Side-chain edits in a nanobody designed against dUTPase

The binder, a nanobody, covers a patch of strands and adjoining loops on deoxyuridine 5'-triphosphate nucleotidohydrolase (dUTPase), where aromatic and aliphatic side chains lie among charged ones. All structures and outcomes here are computed, and no binding has been measured.

Target sequence: MQVKFKKLNAAIGVTIPAPAYATPGAAGIDLAASIEGPLVVAPRDRAFVPTGLAVDIPDVNVVGLVFARSGLASKHGLTLANGVGVIDSDYKGEIICAVQNNSEVPYEIKPGDRIAQMVFMPCFQVNIAYTDELTPSDRAAGGFGSTGR

Starting nanobody: DVQLVESGGGLVQAGGSLRVSCAASGRTSDTYIMGWFRQAPGKEREFVAAILTDASNTYYADSVKGRFTISRDSAKNTVYLQMNSLKPEDTAVYYCAALPWGKGPDYYNAASYAYWGQGTQVTVSS

This is the structural model for those sequences.
Amino acid sequence: MQVKFKKLNAAIGVTIPAPAYATPGAAGIDLAASIEGPLVVAPRDRAFVPTGLAVDIPDVNVVGLVFARSGLASKHGLTLANGVGVIDSDYKGEIICAVQNNSEVPYEIKPGDRIAQMVFMPCFQVNIAYTDELTPSDRAAGGFGSTGR
Amino acid sequence: DVQLVESGGGLVQAGGSLRVSCAASGRTSDTYIMGWFRQAPGKEREFVAAILTDASNTYYADSVKGRFTISRDSAKNTVYLQMNSLKPEDTAVYYCAALPWGKGPDYYNAASYAYWGQGTQVTVSS
Repeated sequence: MQVKFKKLNAAIGVTIPAPAYATPGAAGIDLAASIEGPLVVAPRDRAFVPTGLAVDIPDVNVVGLVFARSGLASKHGLTLANGVGVIDSDYKGEIICAVQNNSEVPYEIKPGDRIAQMVFMPCFQVNIAYTDELTPSDRAAGGFGSTGR
Repeated sequence: DVQLVESGGGLVQAGGSLRVSCAASGRTSDTYIMGWFRQAPGKEREFVAAILTDASNTYYADSVKGRFTISRDSAKNTVYLQMNSLKPEDTAVYYCAALPWGKGPDYYNAASYAYWGQGTQVTVSS
């Protein structure tokens, strides 16, 4: 499957790293901050950080998921305020990361810093139907033997 | 709450220039994106331009790219839209809008913006 990336900043691939899979087995691509100068995120605060990229996802059953980078989260408390960013196949705007500083110290984001990662995943767009009853299962009633107790 | 007041609209000849302004007041620290939208008679409100209040990155609708420039004066809490090479199809009411945290960063979508000005009329004569 091909996903087309539009560069919204001429610095992408020059001073700001272009998106790439870091290894042959990498699940996600790193997203870098496409900002003019350093951006300080105060303790317990959040910011919208642009990536300089927009995507053309060619299938309604494919979603771009934006995750925190584990090193930033574990070492600096820098995560995503929305947990996981959802890039719908019809969203054509810049990918903007909602960065959250969960620590007690300021964090400085410099141009080109890798602030998130994106994974492309299959997804289902379902037909919604309503019912008054669900199909029975061993777990619905907490029946004997279903928990091994 | 955030209050937004547009100014600077008026009548201008095709090919001319005009700058509209949007003064923001109130809880402006809760707004992360400022945008301009426009609405011609009988048409839906459409995206024109947006600016991130922290990173200062700018975004434009294809119909205005290269002709319009959005900018911000943080000291005055004011956003500007410089409109050059104006065309009759640019005739509309121009609305300033603010996108608060909690709505996500979908800057081209009017539904993402929680605060709106009353609008300023821009009329471009042929």

Numbering is sequential along each chain, without an antibody scheme. Initially, the binder's Tyr32 and Ile33 (CDR1) rest on target Phe48. In CDR2, Leu52, Ala55 and Asn57 meet target Pro50, and Tyr59 hydrogen-bonds to target Glu94. CDR3 covers Phe48, its neighbors and the target's 91–96 segment. Each trial edits the working design, the best so far, and is compared with it.

1. N57R/D106L is predicted to destabilize the complex. Beforehand, binder Asn57 bonds to the backbone of target Ser34 and packs on Pro50, while Asp106 in CDR3 leans on target Tyr91. The variant has no reliable pose, so the loss cannot be traced to either edit. The starting design stays.

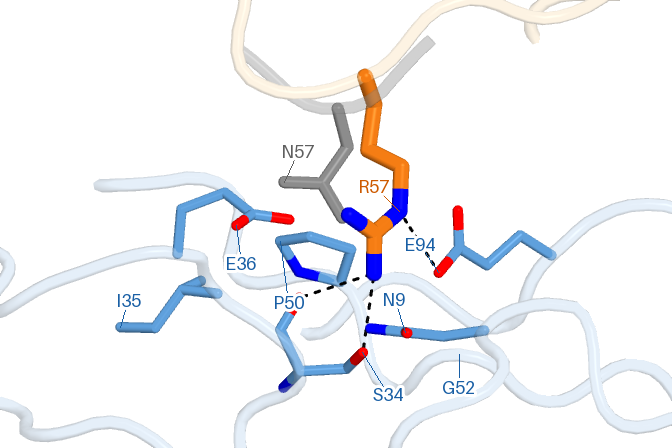
N57R near target Ser34, Glu36 and Pro50, with the old side chain gray, the new one orange and target residues blue. The close-ups each come from a single predicted structure, whose polar contacts are dashed; only those that persist from model to model count as bonds in the text.

2. D54Q is predicted to stabilize the complex. Asp54, in CDR2, only grazes target Leu39 and Ala47, whereas glutamine packs on Ala47 and hydrogen-bonds to the Arg46 backbone. The longer, neutral side chain probably reaches this strand more easily. Binder Tyr32 also gains a bond to target Asp45, although Ala55, Leu99 and Asp106 lose packing. The edit is carried forward.

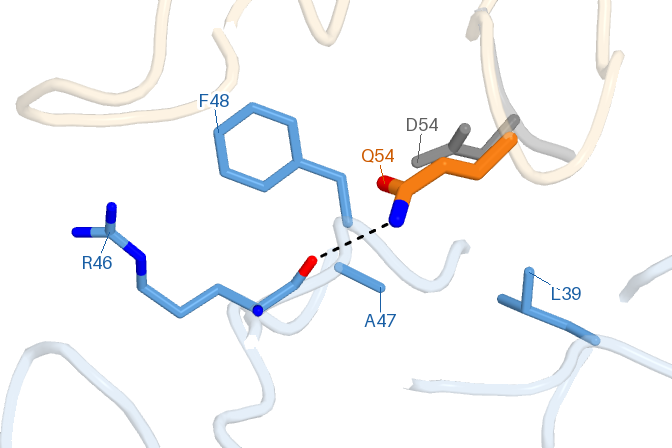
D54Q beside target Leu39, Arg46, Ala47 and Phe48.

3. With Q54W, the complex is predicted to be strongly destabilized. Gln54's contacts with target Arg46 and Ala47 give way to no dependable pose. A bulky, rigid indole may fit poorly where a flexible amide lay, and Gln54 stays.

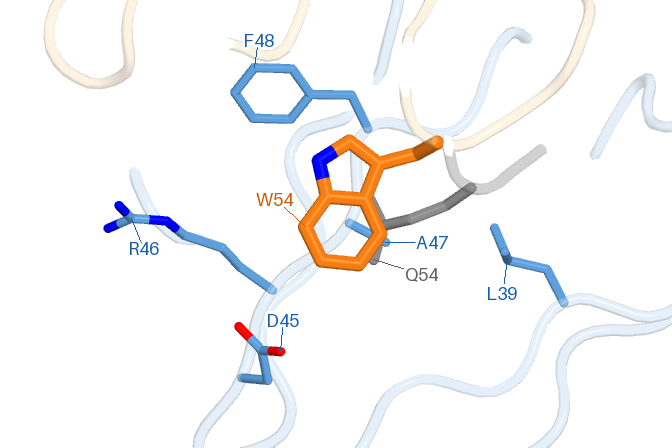
Q54W beside target Leu39 and the Asp45–Phe48 stretch.

4. L52Y/Y59A/D106W/Y108F is predicted to destabilize the complex greatly and is dropped. The edits enlarge Leu52 against target Pro50 and remove the ring and hydroxyl with which Tyr59 engages Glu94. Binder Asp106 and Tyr108 had little or no contact. Crowding or the lost bond could be responsible, but the variant's pose is too uncertain to tell.

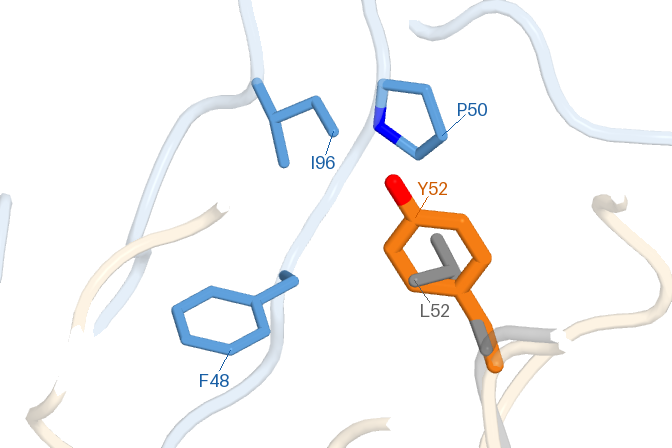
L52Y, laid onto the earlier pose, near target Phe48, Pro50 and Ile96.

5. Y32R/N57R/Y59R/G102A leaves predicted stability about unchanged. Arg32, Arg57 and Arg59 form salt bridges with target Asp45, Glu36 and Glu94, respectively, and position 102 remains out of contact. The new pairs may only repay the cost of desolvating charges and losing tyrosine packing on Phe48 and Glu94. The working design is unchanged.

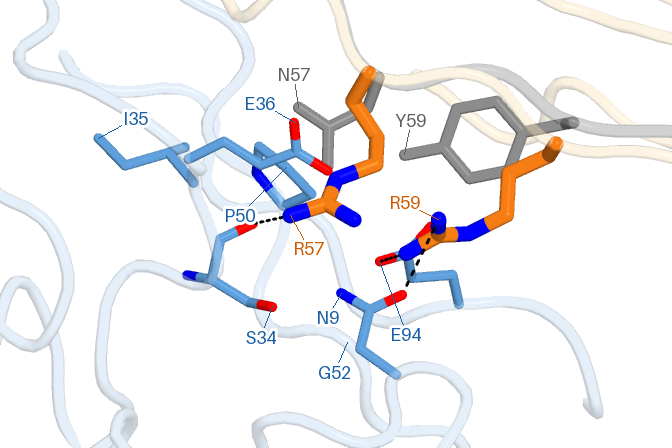
N57R and Y59R near target Ser34, Glu36, Pro50 and Glu94.

6. A large destabilization is predicted for A55S/N57F/W101F/P105E. Ser55 loses alanine's faint contacts, and Phe57 trades the bond to target Ser34 for packing along Ser34–Glu36. In CDR3, Phe101 keeps tryptophan's partners (Arg46–Phe48, Ala81 and Ala98), and Glu105 keeps proline's (Phe48 and Ile96). A carboxylate against those nonpolar residues may be costly, though no edit is isolated. None is kept.

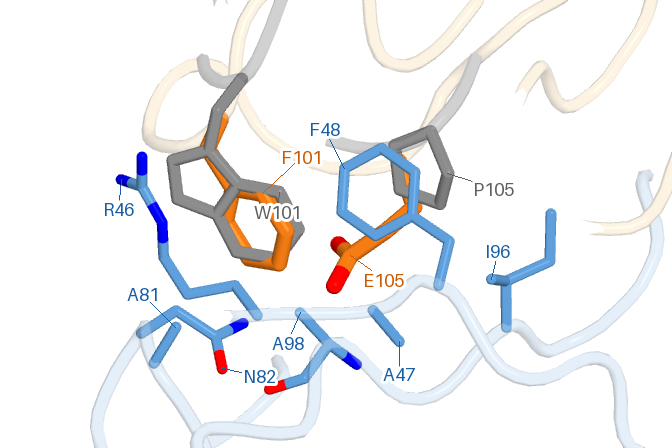
W101F and P105E among target Arg46, Phe48, Ala81, Ile96 and Ala98.

7. Q54N is predicted to destabilize the complex sharply. The shorter amide bonds to the backbone of target Phe48, giving up the Arg46 bond and Ala47 packing. Binder Asn57 loses its bond to Ser34, while CDR3 gains contacts around target Tyr91–Glu94. Since asparagine is also neutral, glutamine's length appears to matter, and it is retained.

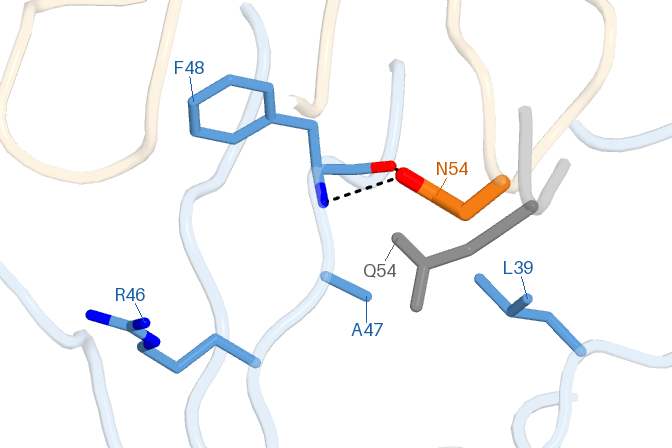
Q54N beside target Leu39, Arg46, Ala47 and Phe48.

8. For Q54N/L99D/W101F/Y108D, the prediction is a greatly destabilized complex, and the set is discarded. No reliable pose emerges. Trp101, which packed broadly on the target, shrinks, and acids replace Leu99 and Tyr108, which only brushed target Phe48 and Tyr91. Q54N is unfavorable alone, so the result says little about the other edits.

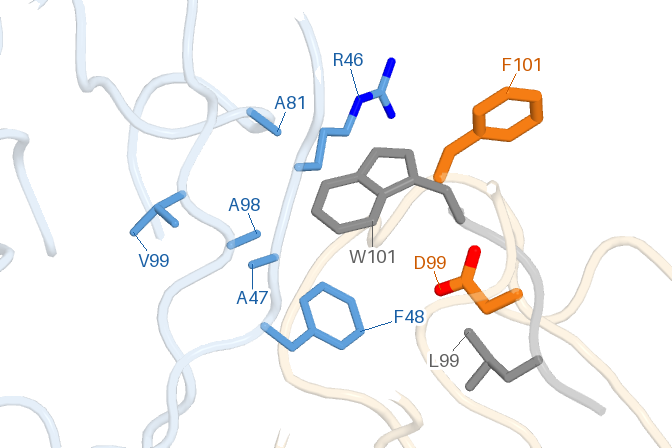
W101F and L99D near target Arg46, Phe48, Ala81 and Ala98.

9. S29D/Y32L/W101K/G104S is predicted to stabilize the complex. Lys101 gives up most of tryptophan's packing but still lies along target Arg46 and forms a salt bridge with Asp45. Leu32 stays on Phe48 without tyrosine's bond to Asp45, while Asp29 and Ser104 make no steady contact. Binder Gln54 adds a bond to the Phe48 backbone, and Ala55 and Leu99 regain packing. Lysine's long chain and terminal charge plausibly suit the site, but the credit belongs to the set, which is carried forward.

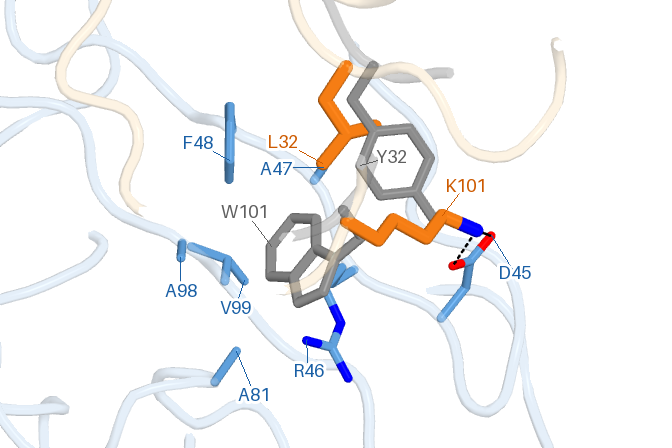
W101K and Y32L near target Asp45, Arg46, Ala47 and Phe48.

10. L99D/P100G, in CDR3, is predicted to stabilize the complex. Asp99 only grazes target Phe48, where leucine packed, and position 100 has no steady contact before or after. However, the backbones of binder Lys101 and Gly102 now hydrogen-bond to target Arg46, and Leu32 packs against it, while Gln54 and Asn57 lose their bonds to the target backbone. Replacing proline with glycine may free the loop to settle against Arg46. Both edits join the working design.

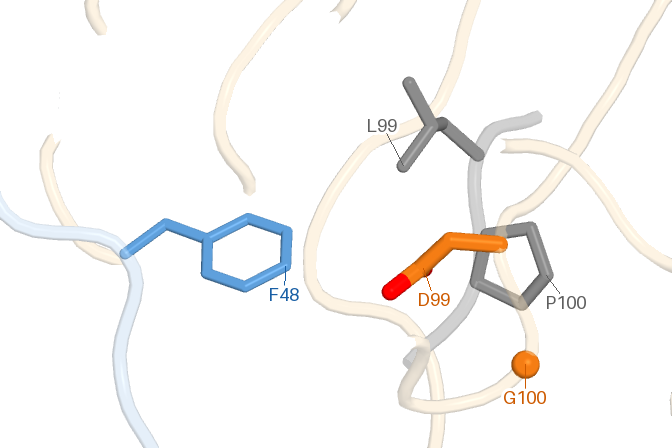
L99D and P100G near target Phe48.

11. L32F/L52Y/Y59W/Y108N is predicted to destabilize the complex severely and is set aside. Larger rings replace the side chains on target Arg46 and Phe48 (Leu32), Pro50 (Leu52), and Glu94 and Ile96 (Tyr59), and position 108 loses the ring that lay on Tyr91. Overcrowding is plausible, but there is no trustworthy pose to confirm it.

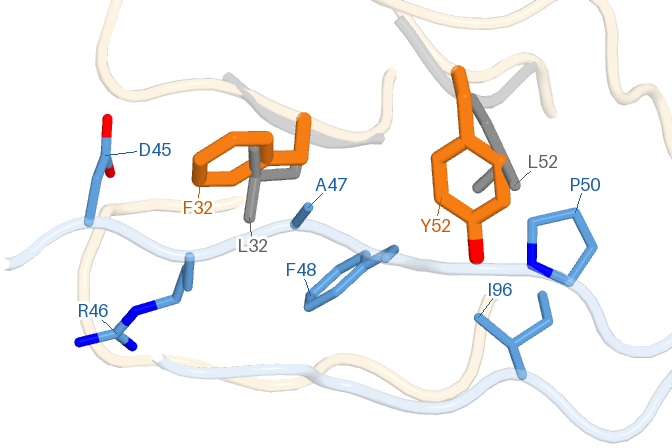
L52Y and L32F, laid onto the earlier pose, near target Arg46, Phe48 and Pro50.

12. G102Y brings a large predicted destabilization. Tyrosine finds no steady partner, the backbone bonds from binder positions 101 and 102 to target Arg46 vanish, and Lys103 leaves target Ala81. Glycine, which stays, probably permits a close approach or loop shape that tyrosine cannot. Alanine appeared without net loss in trial 5, but before these bonds existed.

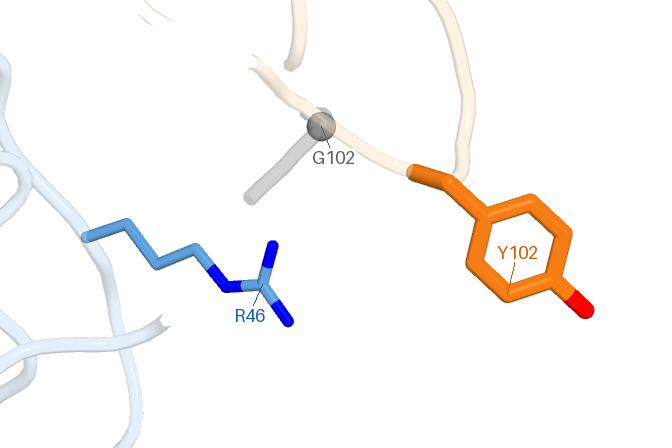
G102Y beside target Arg46.

13. The complex is predicted to be greatly destabilized by Q54N/K101F. Asn54 packs on target Leu39 instead of Ala47. Phe101 only skims Arg46, losing both the backbone bond and the Asp45 salt bridge. Both edits may contribute, although Q54N alone was already costly in trial 7. Neither is kept.

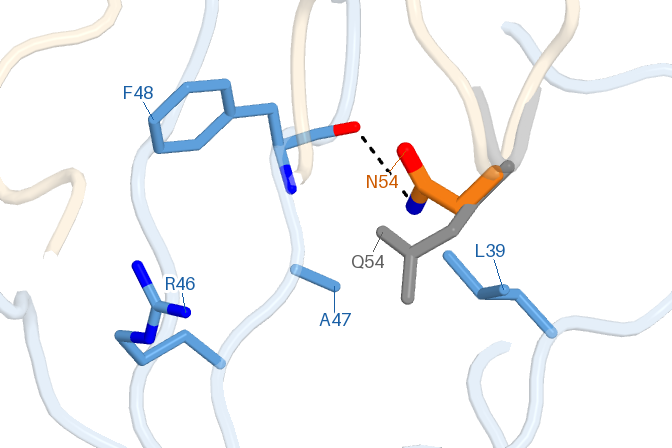
Q54N beside target Leu39, Arg46, Ala47 and Phe48.

14. L32I/K101P is predicted to destabilize the complex markedly and is not adopted. Ile32 keeps target Phe48 but leaves Arg46, and Pro101, lacking both a charge and a backbone NH, makes no steady contact. The pose shifts, taking binder Gly102 off Arg46 and Ile33 off Phe48. Gln54 and Asn57 recover their bonds to the target backbone, which apparently does not compensate.

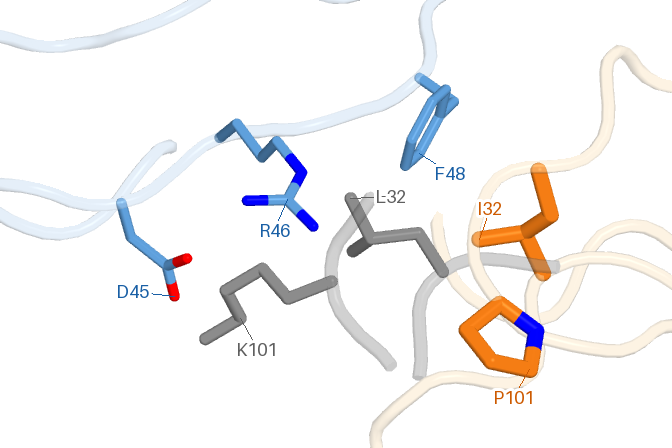
L32I and K101P near target Asp45, Arg46 and Phe48.

15. L32G/L52I/S104T/Y108F is predicted to destabilize the complex. Gly32 loses most of leucine's contact with target Arg46 and Phe48, and Ile52 moves from Pro50 to Phe48. Thr104 gains a bond to Asn82 and packing on Ile96, Phe108 adds Gly93 to its Tyr91 contact, and binder Asp30 pairs with Arg46. These gains may be outweighed by the loss of the backbone bonds from Lys101 and Gly102 to Arg46. The working design stands.

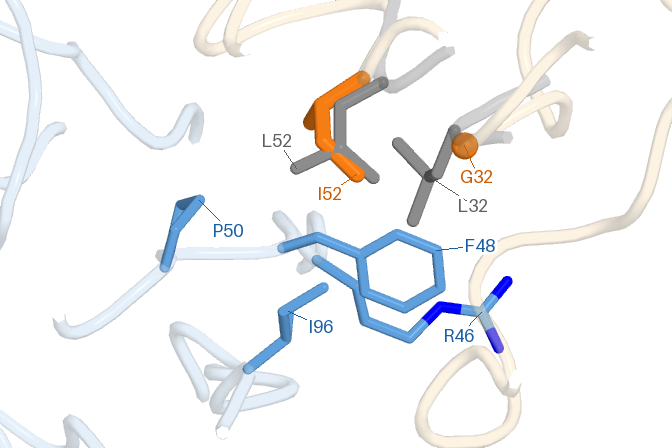
L52I and L32G near target Arg46, Phe48, Pro50 and Ile96.

The best design comes from trial 10 and carries S29D/Y32L/D54Q/L99D/P100G/W101K/G104S. Its modelled interface is confident, and its complex is predicted to be far more stable than the starting one.

Final nanobody: DVQLVESGGGLVQAGGSLRVSCAASGRTDDTLIMGWFRQAPGKEREFVAAILTQASNTYYADSVKGRFTISRDSAKNTVYLQMNSLKPEDTAVYYCAADGKGKSPDYYNAASYAYWGQGTQVTVSS

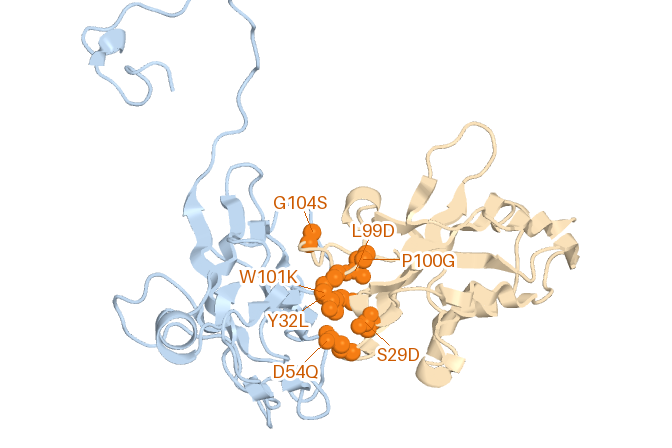
The final complex, with the target pale blue, the binder pale orange and side chains that differ from the start as orange spheres.

The predictions favor a binder that holds the target's Asp45–Pro50 strand closely. In CDR3, they favor lysine at 101 to pair with Asp45, and glycine at 102 so that the loop backbone can bond to Arg46. Asp99 and Gly100 accompany this arrangement, though they are tested only together in that setting. At 54, glutamine, which reaches target Ala47, is preferred to aspartate, asparagine or tryptophan.

Moderate-sized nonpolar side chains supply the packing, with Leu32, Ile33 and Pro105 on target Phe48, and Leu52 and Ala55 on Pro50. Tyr59, Tyr107 and Tyr108 cover target Glu94, Ile96 and Tyr91, although none of these packing positions is varied alone. The predictions disfavor tyrosine at 102 and, with less certainty, larger rings at 52 and 59 or losing the lysine at 101. Extra peripheral salt bridges bring no clear predicted benefit, and added contacts elsewhere do not appear to make up for losing the backbone bonds to Arg46.